# Design review: a nanobody against a cyanobacterial tetratricopeptide repeat protein

The target was a tetratricopeptide repeat protein from Cyanophyceae, possibly one domain of a longer chain.

Target sequence: ISLNNLAELYCSIGRYNEAEPLFQQALELRKRLLGDNHHNVATSLNNLALLYCSTKRYSEAKLLFEEALAICERTLGIGHPNTMRVRHNFAWFLREAYR

The site was almost entirely helical. It ran from target N5, E8, C11 and F23, through T43, N46, N47 and L50, to a stretch that included M84, R85, H88, W92 and R95.

Starting nanobody, 124 residues: EVQLVESGGGVVQPGRSLRLSCAASGFTISFSEMHWVRQAPGKGLEWIGNIYFDGEWAYNPSLKSLVTISRDDSTNTLYLQMNSLRAEDTAIYYCAKGRRFGRSPSPLEYIEYWGKGTLVTVSS

Modelled complex:
Amino acid sequence: ISLNNLAELYCSIGRYNEAEPLFQQALELRKRLLGDNHHNVATSLNNLALLYCSTKRYSEAKLLFEEALAICERTLGIGHPNTMRVRHNFAWFLREAYR
Amino acid sequence: EVQLVESGGGVVQPGRSLRLSCAASGFTISFSEMHWVRQAPGKGLEWIGNIYFDGEWAYNPSLKSLVTISRDDSTNTLYLQMNSLRAEDTAIYYCAKGRRFGRSPSPLEYIEYWGKGTLVTVSS
């Protein structure tokens, strides 16, 4: 069971403070093993951004979504399903943050 | 408990249209990434398309002109409209709920709940 899956479990039961360090550890490990410009790093950034939306840390979430989207567009292309997912999560975030 | 129940399948003639429904319970469909996936006899799973959190959608490019995905938030129901059906569209059609958070090692494994499927047979 990866750090990511445990963090997801904590989020599903509302334990965001316990999920955050796990998502951060997964992000740092992926950067170290795969490099900053890998699509799995973008997945970790997107997950952390979604957590920050849930805890109303909108300025931090925005930066993470922007980085995740840039990586996905560069590495997978604009039409790739993972790129589309990050783009639409970001669009949802902008509506949530500014409603 | 999450449940996804597809309906609307059956036998149809080539060239006809068909609308499939997916009744969702145990979660709010408008806060989920929802998918349609099909499996033809003897074949692997083929992604048809999805609708995102923000209500926008994407389709498999090879199917884009033939299918439309929509959602009715008031009835918590997902729809798949299929037009100009062909024999190769014969398959079991599944409604599926995506995870909110991506998973490692494969970002493509986002589906966490599957419906039972509904059989569509396109036959003359």

Numbering is sequential along each chain and follows no antibody scheme. All structures and binding outcomes were computational estimates, and none was measured. Each variant was built on the running best, initially the starting nanobody, and compared with it.

## 1. Y52->V/R103->N/S104->R

The predicted call on Y52->V/R103->N/S104->R was worse binding. The edits removed an aromatic ring from CDR2 and moved a positive charge one position along CDR3. Neither the start nor this variant could be placed reliably on the target, so contacts could not explain the difference. The start remained the running best.

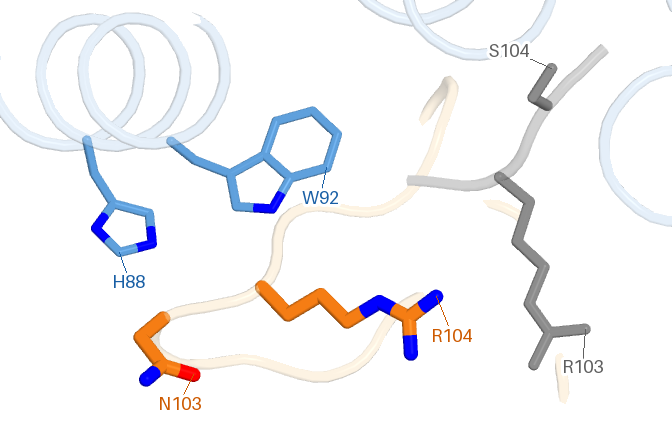
R103->N and S104->R near target H88 and W92, with the old binder laid onto the new pose, old side chains in gray, new ones in orange and target residues in blue. Here and below, any dashes link polar atoms that lie close in one sampled model; some don't hold up in repeat predictions, and the text doesn't count them.

## 2. E33->W

For the E33->W variant, the predicted strength of binding shrank. A small acidic side chain in CDR1 became a bulky, uncharged indole. The binder's position was again uncertain, leaving it open whether charge or size mattered, and E33 stayed.

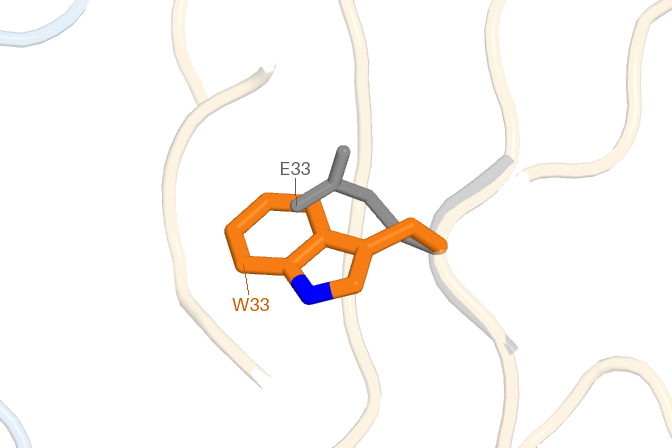
E33->W, with the old binder laid onto the new pose and no target residue near enough to draw.

## 3. R100->F/G102->L/R103->H

Our model suggested that R100->F/G102->L/R103->H enhanced recognition of the target. The binder now adopted a well-defined pose. In CDR3, F100 rested against target L50, while L102 lay against target T43, N46 and R85 and hydrogen-bonded through its backbone to N47. Binder H103 formed a hydrogen bond with target N5 and contacted E8.

Phenylalanine is a natural partner for a leucine, and leucine in place of glycine both adds nonpolar surface and restricts the backbone. Either could have helped seat the loop, but the edits came together and shared the credit. All three entered the running best.

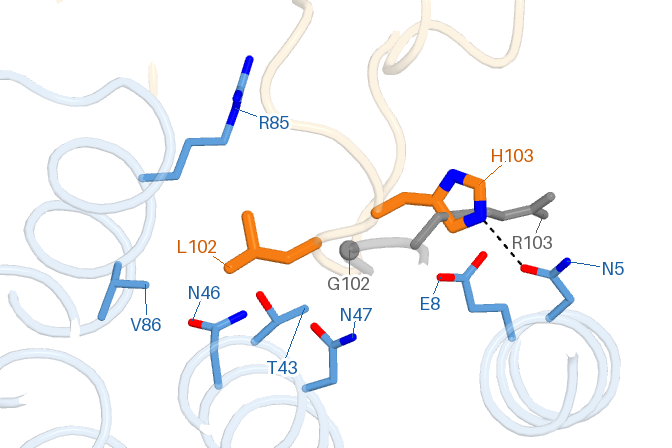
G102->L and R103->H among target N5, E8, T43, N46, N47, R85 and V86.

## 4. F101->Y/L102->Q/Y110->N

Were the binder to take on F101->Y/L102->Q/Y110->N, the expected result would be weaker binding. Binder F101 had nestled among target E8, C11, F23, N47 and L50; tyrosine kept those neighbours and also reached L51. Binder Q102 retained T43, R85 and the backbone bond to N47 but lost N46. Binder Y110 had leaned on target R85, which N110 only grazed.

Moving polar groups into partly buried positions at 101 and 102 may have cost more than it returned, although no single CDR3 edit could be blamed. The variant was set aside.

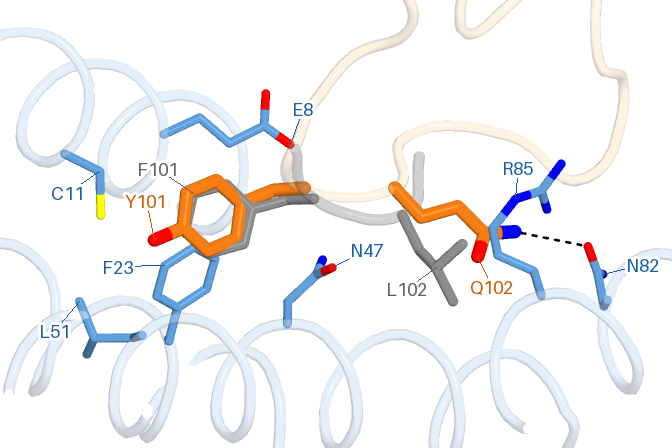
F101->Y and L102->Q with target E8, C11, F23, N47, L51, N82 and R85.

## 5. S30->V/F101->L/S104->W

For S30->V/F101->L/S104->W, the computed call was worse. In the running best, binder S30 in CDR1 merely brushed target W92, and binder S104 was similarly marginal to N82 and R85, whereas F101 filled the patch around target C11, F23 and L50. The variant had no dependable pose and was dropped. Losing the ring at 101 was a plausible cause, but added bulk at either peripheral position could also have interfered.

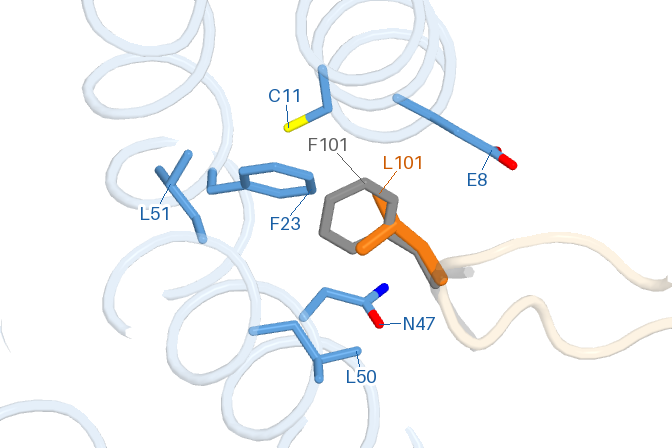
F101->L beside target E8, C11, F23, N47, L50 and L51.

## 6. F53->M

With F53->M, the modelled strength of binding grew. This CDR2 position lay against target N89 and W92 both before and after, so the contacts alone did not explain the gain. Methionine is hydrophobic but more flexible than phenylalanine, and may have fitted more easily beside the target's indole. M53 was carried into the running best.

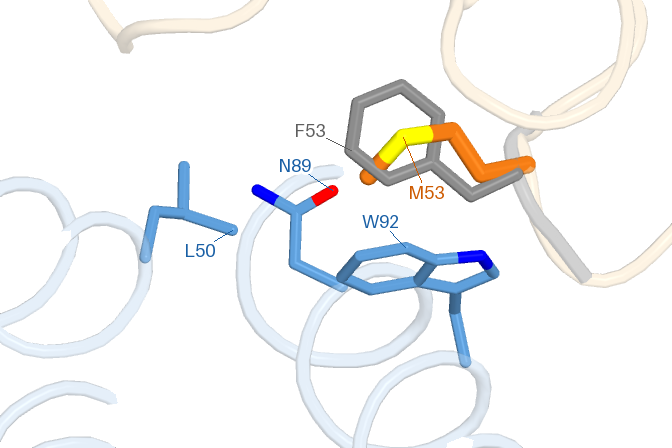
F53->M with target L50, N89 and W92.

## 7. P105->S

Our model suggested that P105->S left recognition of the target about the same. Binder P105, in CDR3, skimmed target H80, P81 and N82. Serine did likewise and came just within reach of R85, while binder H103 lost its packing against target E8. Position 105 appeared to lie at the rim, where proline's rigidity mattered little. The edit was not kept.

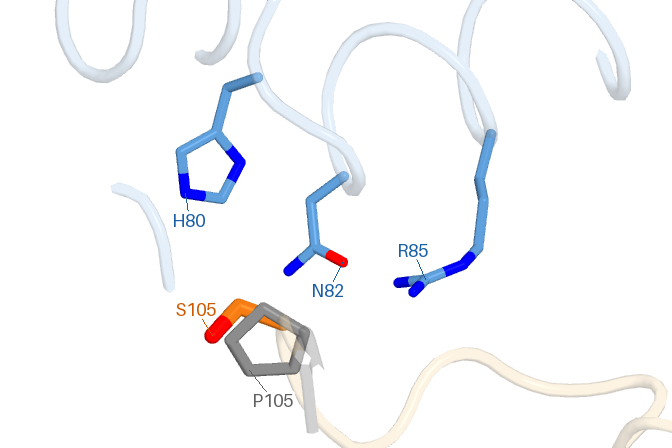
P105->S near target H80, N82 and R85.

## 8. Y52->F/R99->F/P107->D

Adopting Y52->F/R99->F/P107->D was predicted to weaken binding. Binder F52 covered target M84, R85 and H88 just as tyrosine had. In CDR3, position 99 stayed at the fringe of target E8, and D107 made a glancing contact with target P81 where proline had had no consistent partner.

These small shifts did not account for the decline. The missing hydroxyl at 52, the lost positive charge near E8 and a looser loop were all possible causes. The running best was unchanged.

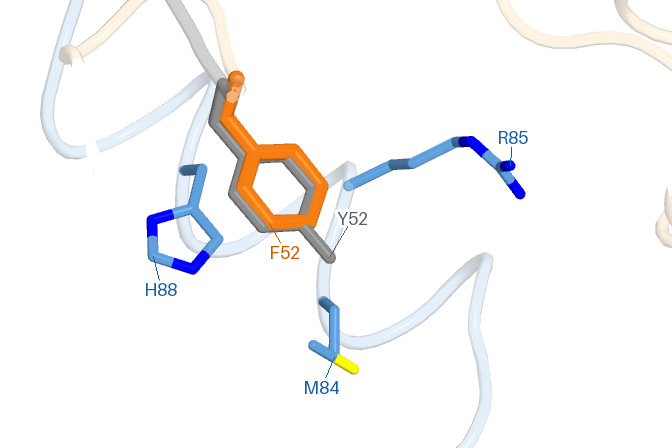
Y52->F against target M84, R85 and H88.

## 9. E33->D

The predicted call on E33->D was worse binding. Binder E33 lay against target R85 and formed a salt bridge with it. Aspartate preserved both interactions, and binder R99 even gained a backbone hydrogen bond to R85, so the contacts offered no direct explanation. Being one methylene shorter, aspartate may have reached the arginine only with poorer geometry. E33 was retained.

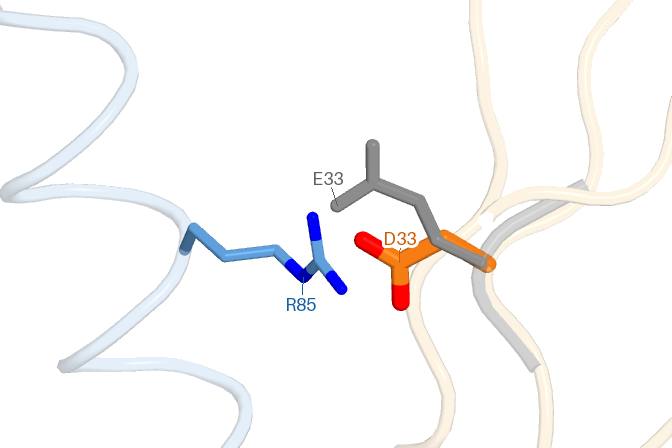
E33->D beside target R85.

## 10. Y110->N

For the Y110->N variant, the computed strength of binding increased. The tyrosine's packing against target R85 gave way to a hydrogen bond from asparagine, while binder L102 lost contact with target N46. A compact polar partner may have suited an arginine already surrounded by binder E33, Y52 and L102.

N110 joined the running best. The same edit had been part of variant 4, which pointed to the edits at 101 or 102 as the likelier problem there, although the backgrounds also differed at position 53.

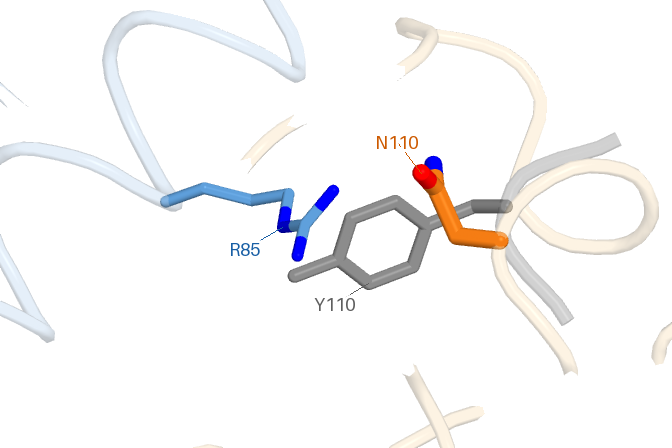
Y110->N beside target R85.

## 11. D54->E

Our model suggested that D54->E greatly hindered recognition of the target. Binder D54, in CDR2, hydrogen-bonded to target H88, sat against H88, A91 and W92, and shared a backbone hydrogen bond with R95. Glutamate kept all of these, so the contacts did not explain so large a loss. One inference was that this snug position could take an extra methylene only with strain. D54 stayed.

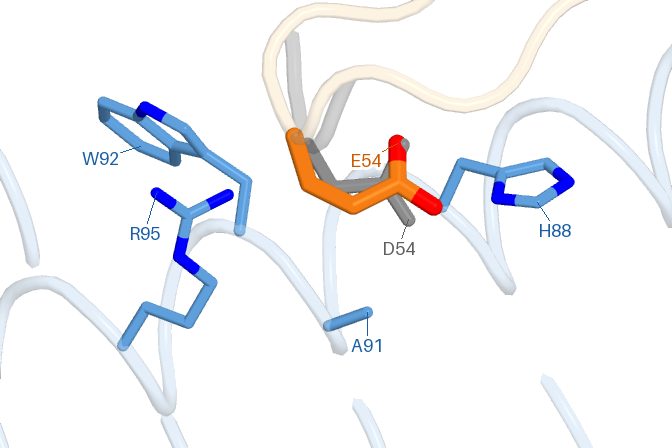
D54->E with target H88, A91, W92 and R95.

## 12. H103->R

Were the binder to take on H103->R, the predicted result would be essentially no change in binding. In the running best, H103 both contacted and hydrogen-bonded to target E8. Arginine formed a salt bridge with E8 and a hydrogen bond with N5, lying against both. Elsewhere, binder F101 gained target L51, but L102 lost T43 and N110 lost its hydrogen bond to R85.

The gains and losses seemed to cancel, and H103 was kept. Since arginine was the starting residue, this also hinted that variant 3 had owed more to its edits at 100 or 102.

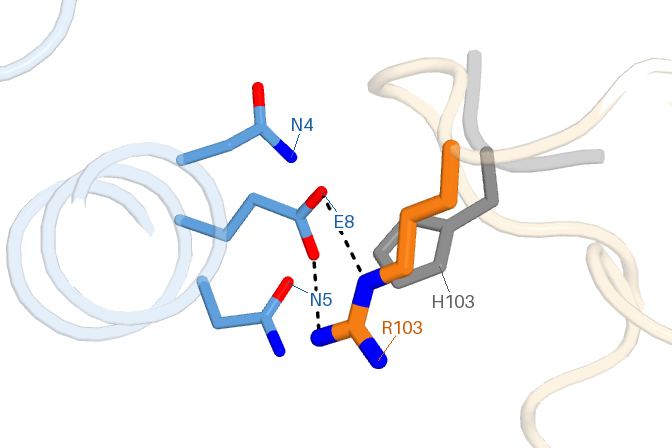
H103->R near target N4, N5 and E8.

## 13. P105->S

The computed call on P105->S, now in a binder carrying N110, was no real difference. Proline and serine both made only faint contact with target H80, P81 and N82. This agreed with variant 7 and supported a peripheral role for the position. The running best kept P105.

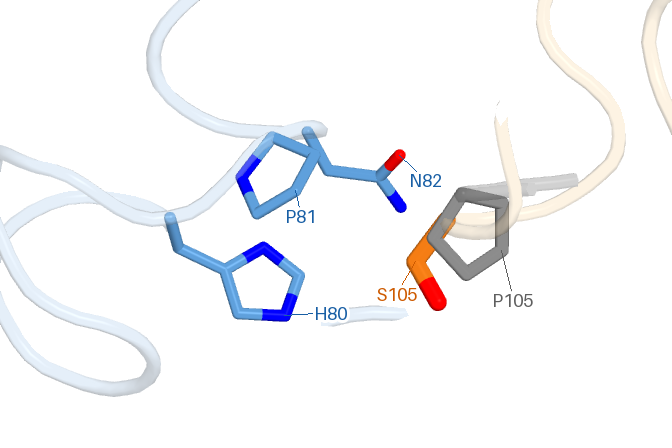
P105->S near target H80, P81 and N82.

## 14. F31->V/Y52->I/L102->V

For the F31->V/Y52->I/L102->V variant, the predicted strength of binding fell sharply. Binder F31, in CDR1, had rested on target W92, Y52 on M84, R85 and H88, and L102 on T43, N82 and R85, with its backbone bonded to N47. Afterwards no trustworthy pose emerged.

Each CDR had received a beta-branched side chain with less reach, which probably thinned the packing in several places at once. The individual effects could not be separated, and the variant was rejected.

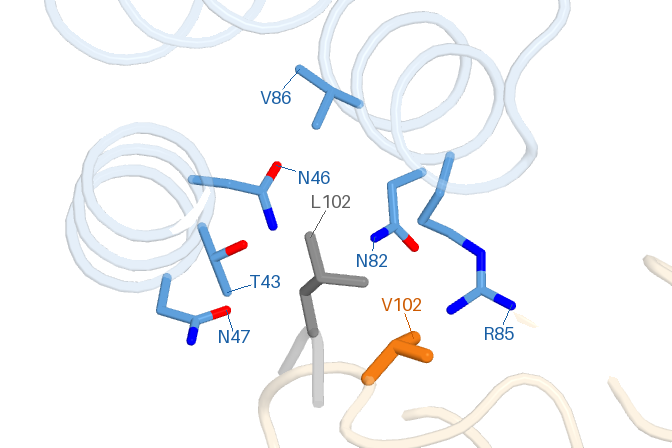
L102->V among target T43, N46, N47, N82, R85 and V86.

## 15. E33->W/L102->Q/N110->V

Our model suggested that E33->W/L102->Q/N110->V severely impaired recognition of the target. Each replaced residue had engaged target R85: E33 by a salt bridge, L102 by packing and N110 by a hydrogen bond. The variant could not be positioned with confidence and was discarded. Neither tryptophan nor valine offers a side-chain acceptor for arginine, so dismantling the surroundings of R85 was a reasonable, though collective, explanation.

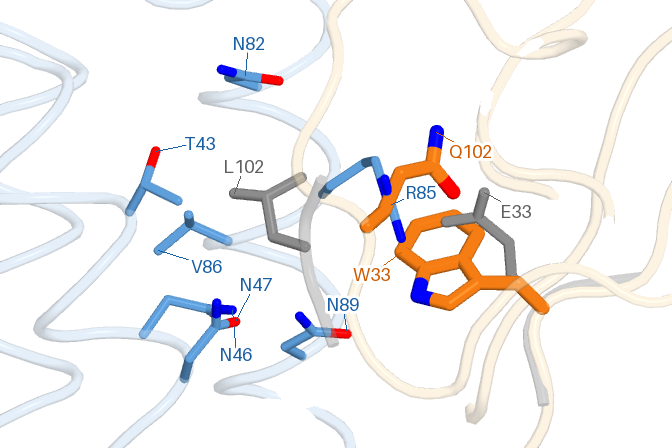
L102->Q and E33->W, with the variant laid onto the earlier design's pose, near target T43, N46, N47, N82, R85, V86 and N89.

## 16. Y52->N

Taking on Y52->N was expected to bring a large loss of binding. Binder Y52 had spanned target M84, R85 and H88, and with asparagine in its place the binder had no well-supported pose. This lone edit suggested that a small amide could not replace the ring's broad surface. Variants 1 and 14, which also removed the ring, were consistent with that reading. Y52 was retained.

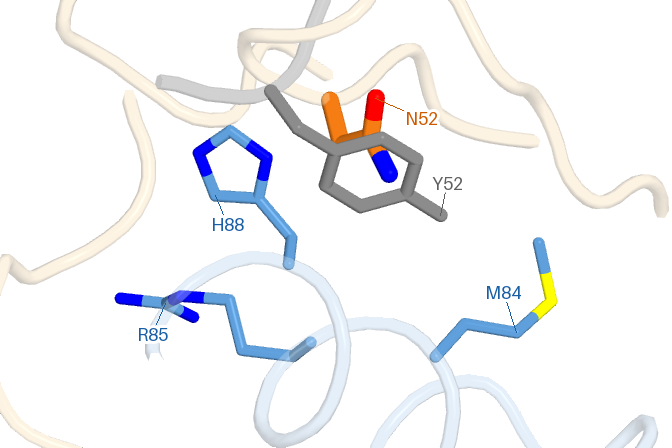
Y52->N with target M84, R85 and H88.

## The final design

Variant 10 was the best overall. It differed from the start by F53->M/R100->F/G102->L/R103->H/Y110->N, had a confidently modelled interface and was predicted to bind far better.

Final sequence: EVQLVESGGGVVQPGRSLRLSCAASGFTISFSEMHWVRQAPGKGLEWIGNIYMDGEWAYNPSLKSLVTISRDDSTNTLYLQMNSLRAEDTAIYYCAKGRFFLHSPSPLENIEYWGKGTLVTVSS

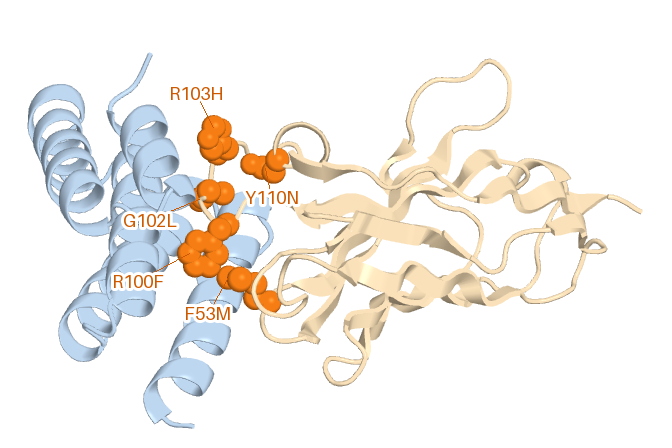
The whole final complex, with the target in pale blue, the binder in pale orange and side chains that differ from the start as orange spheres.

## What this target wants from a binder

The predictions favored a hydrophobic run in CDR3: F100 against target L50 and W92, F101 in the patch around C11, F23 and L50, and L102 beside T43, N82 and R85, with its backbone bonded to N47. Variants that made 101 or 102 more polar or shorter all fared worse, though always alongside other edits.

Around target R85, they favored glutamate at binder 33 for the salt bridge, asparagine at 110 for a hydrogen bond and tyrosine at 52 for broad packing. Target W92 was met by aromatic F31, flexible M53 and short, acidic D54, which also bonded to target H88 and R95. Binder E56 contacted H88 but was never varied. Position 103 accepted histidine or arginine opposite target E8, and 105 accepted proline or serine.

The clearest things to avoid were removing the ring at 52, stripping R85 of its partners and treating the two acids as interchangeable: the predictions favored the longer glutamate at 33 and, strongly, the shorter aspartate at 54.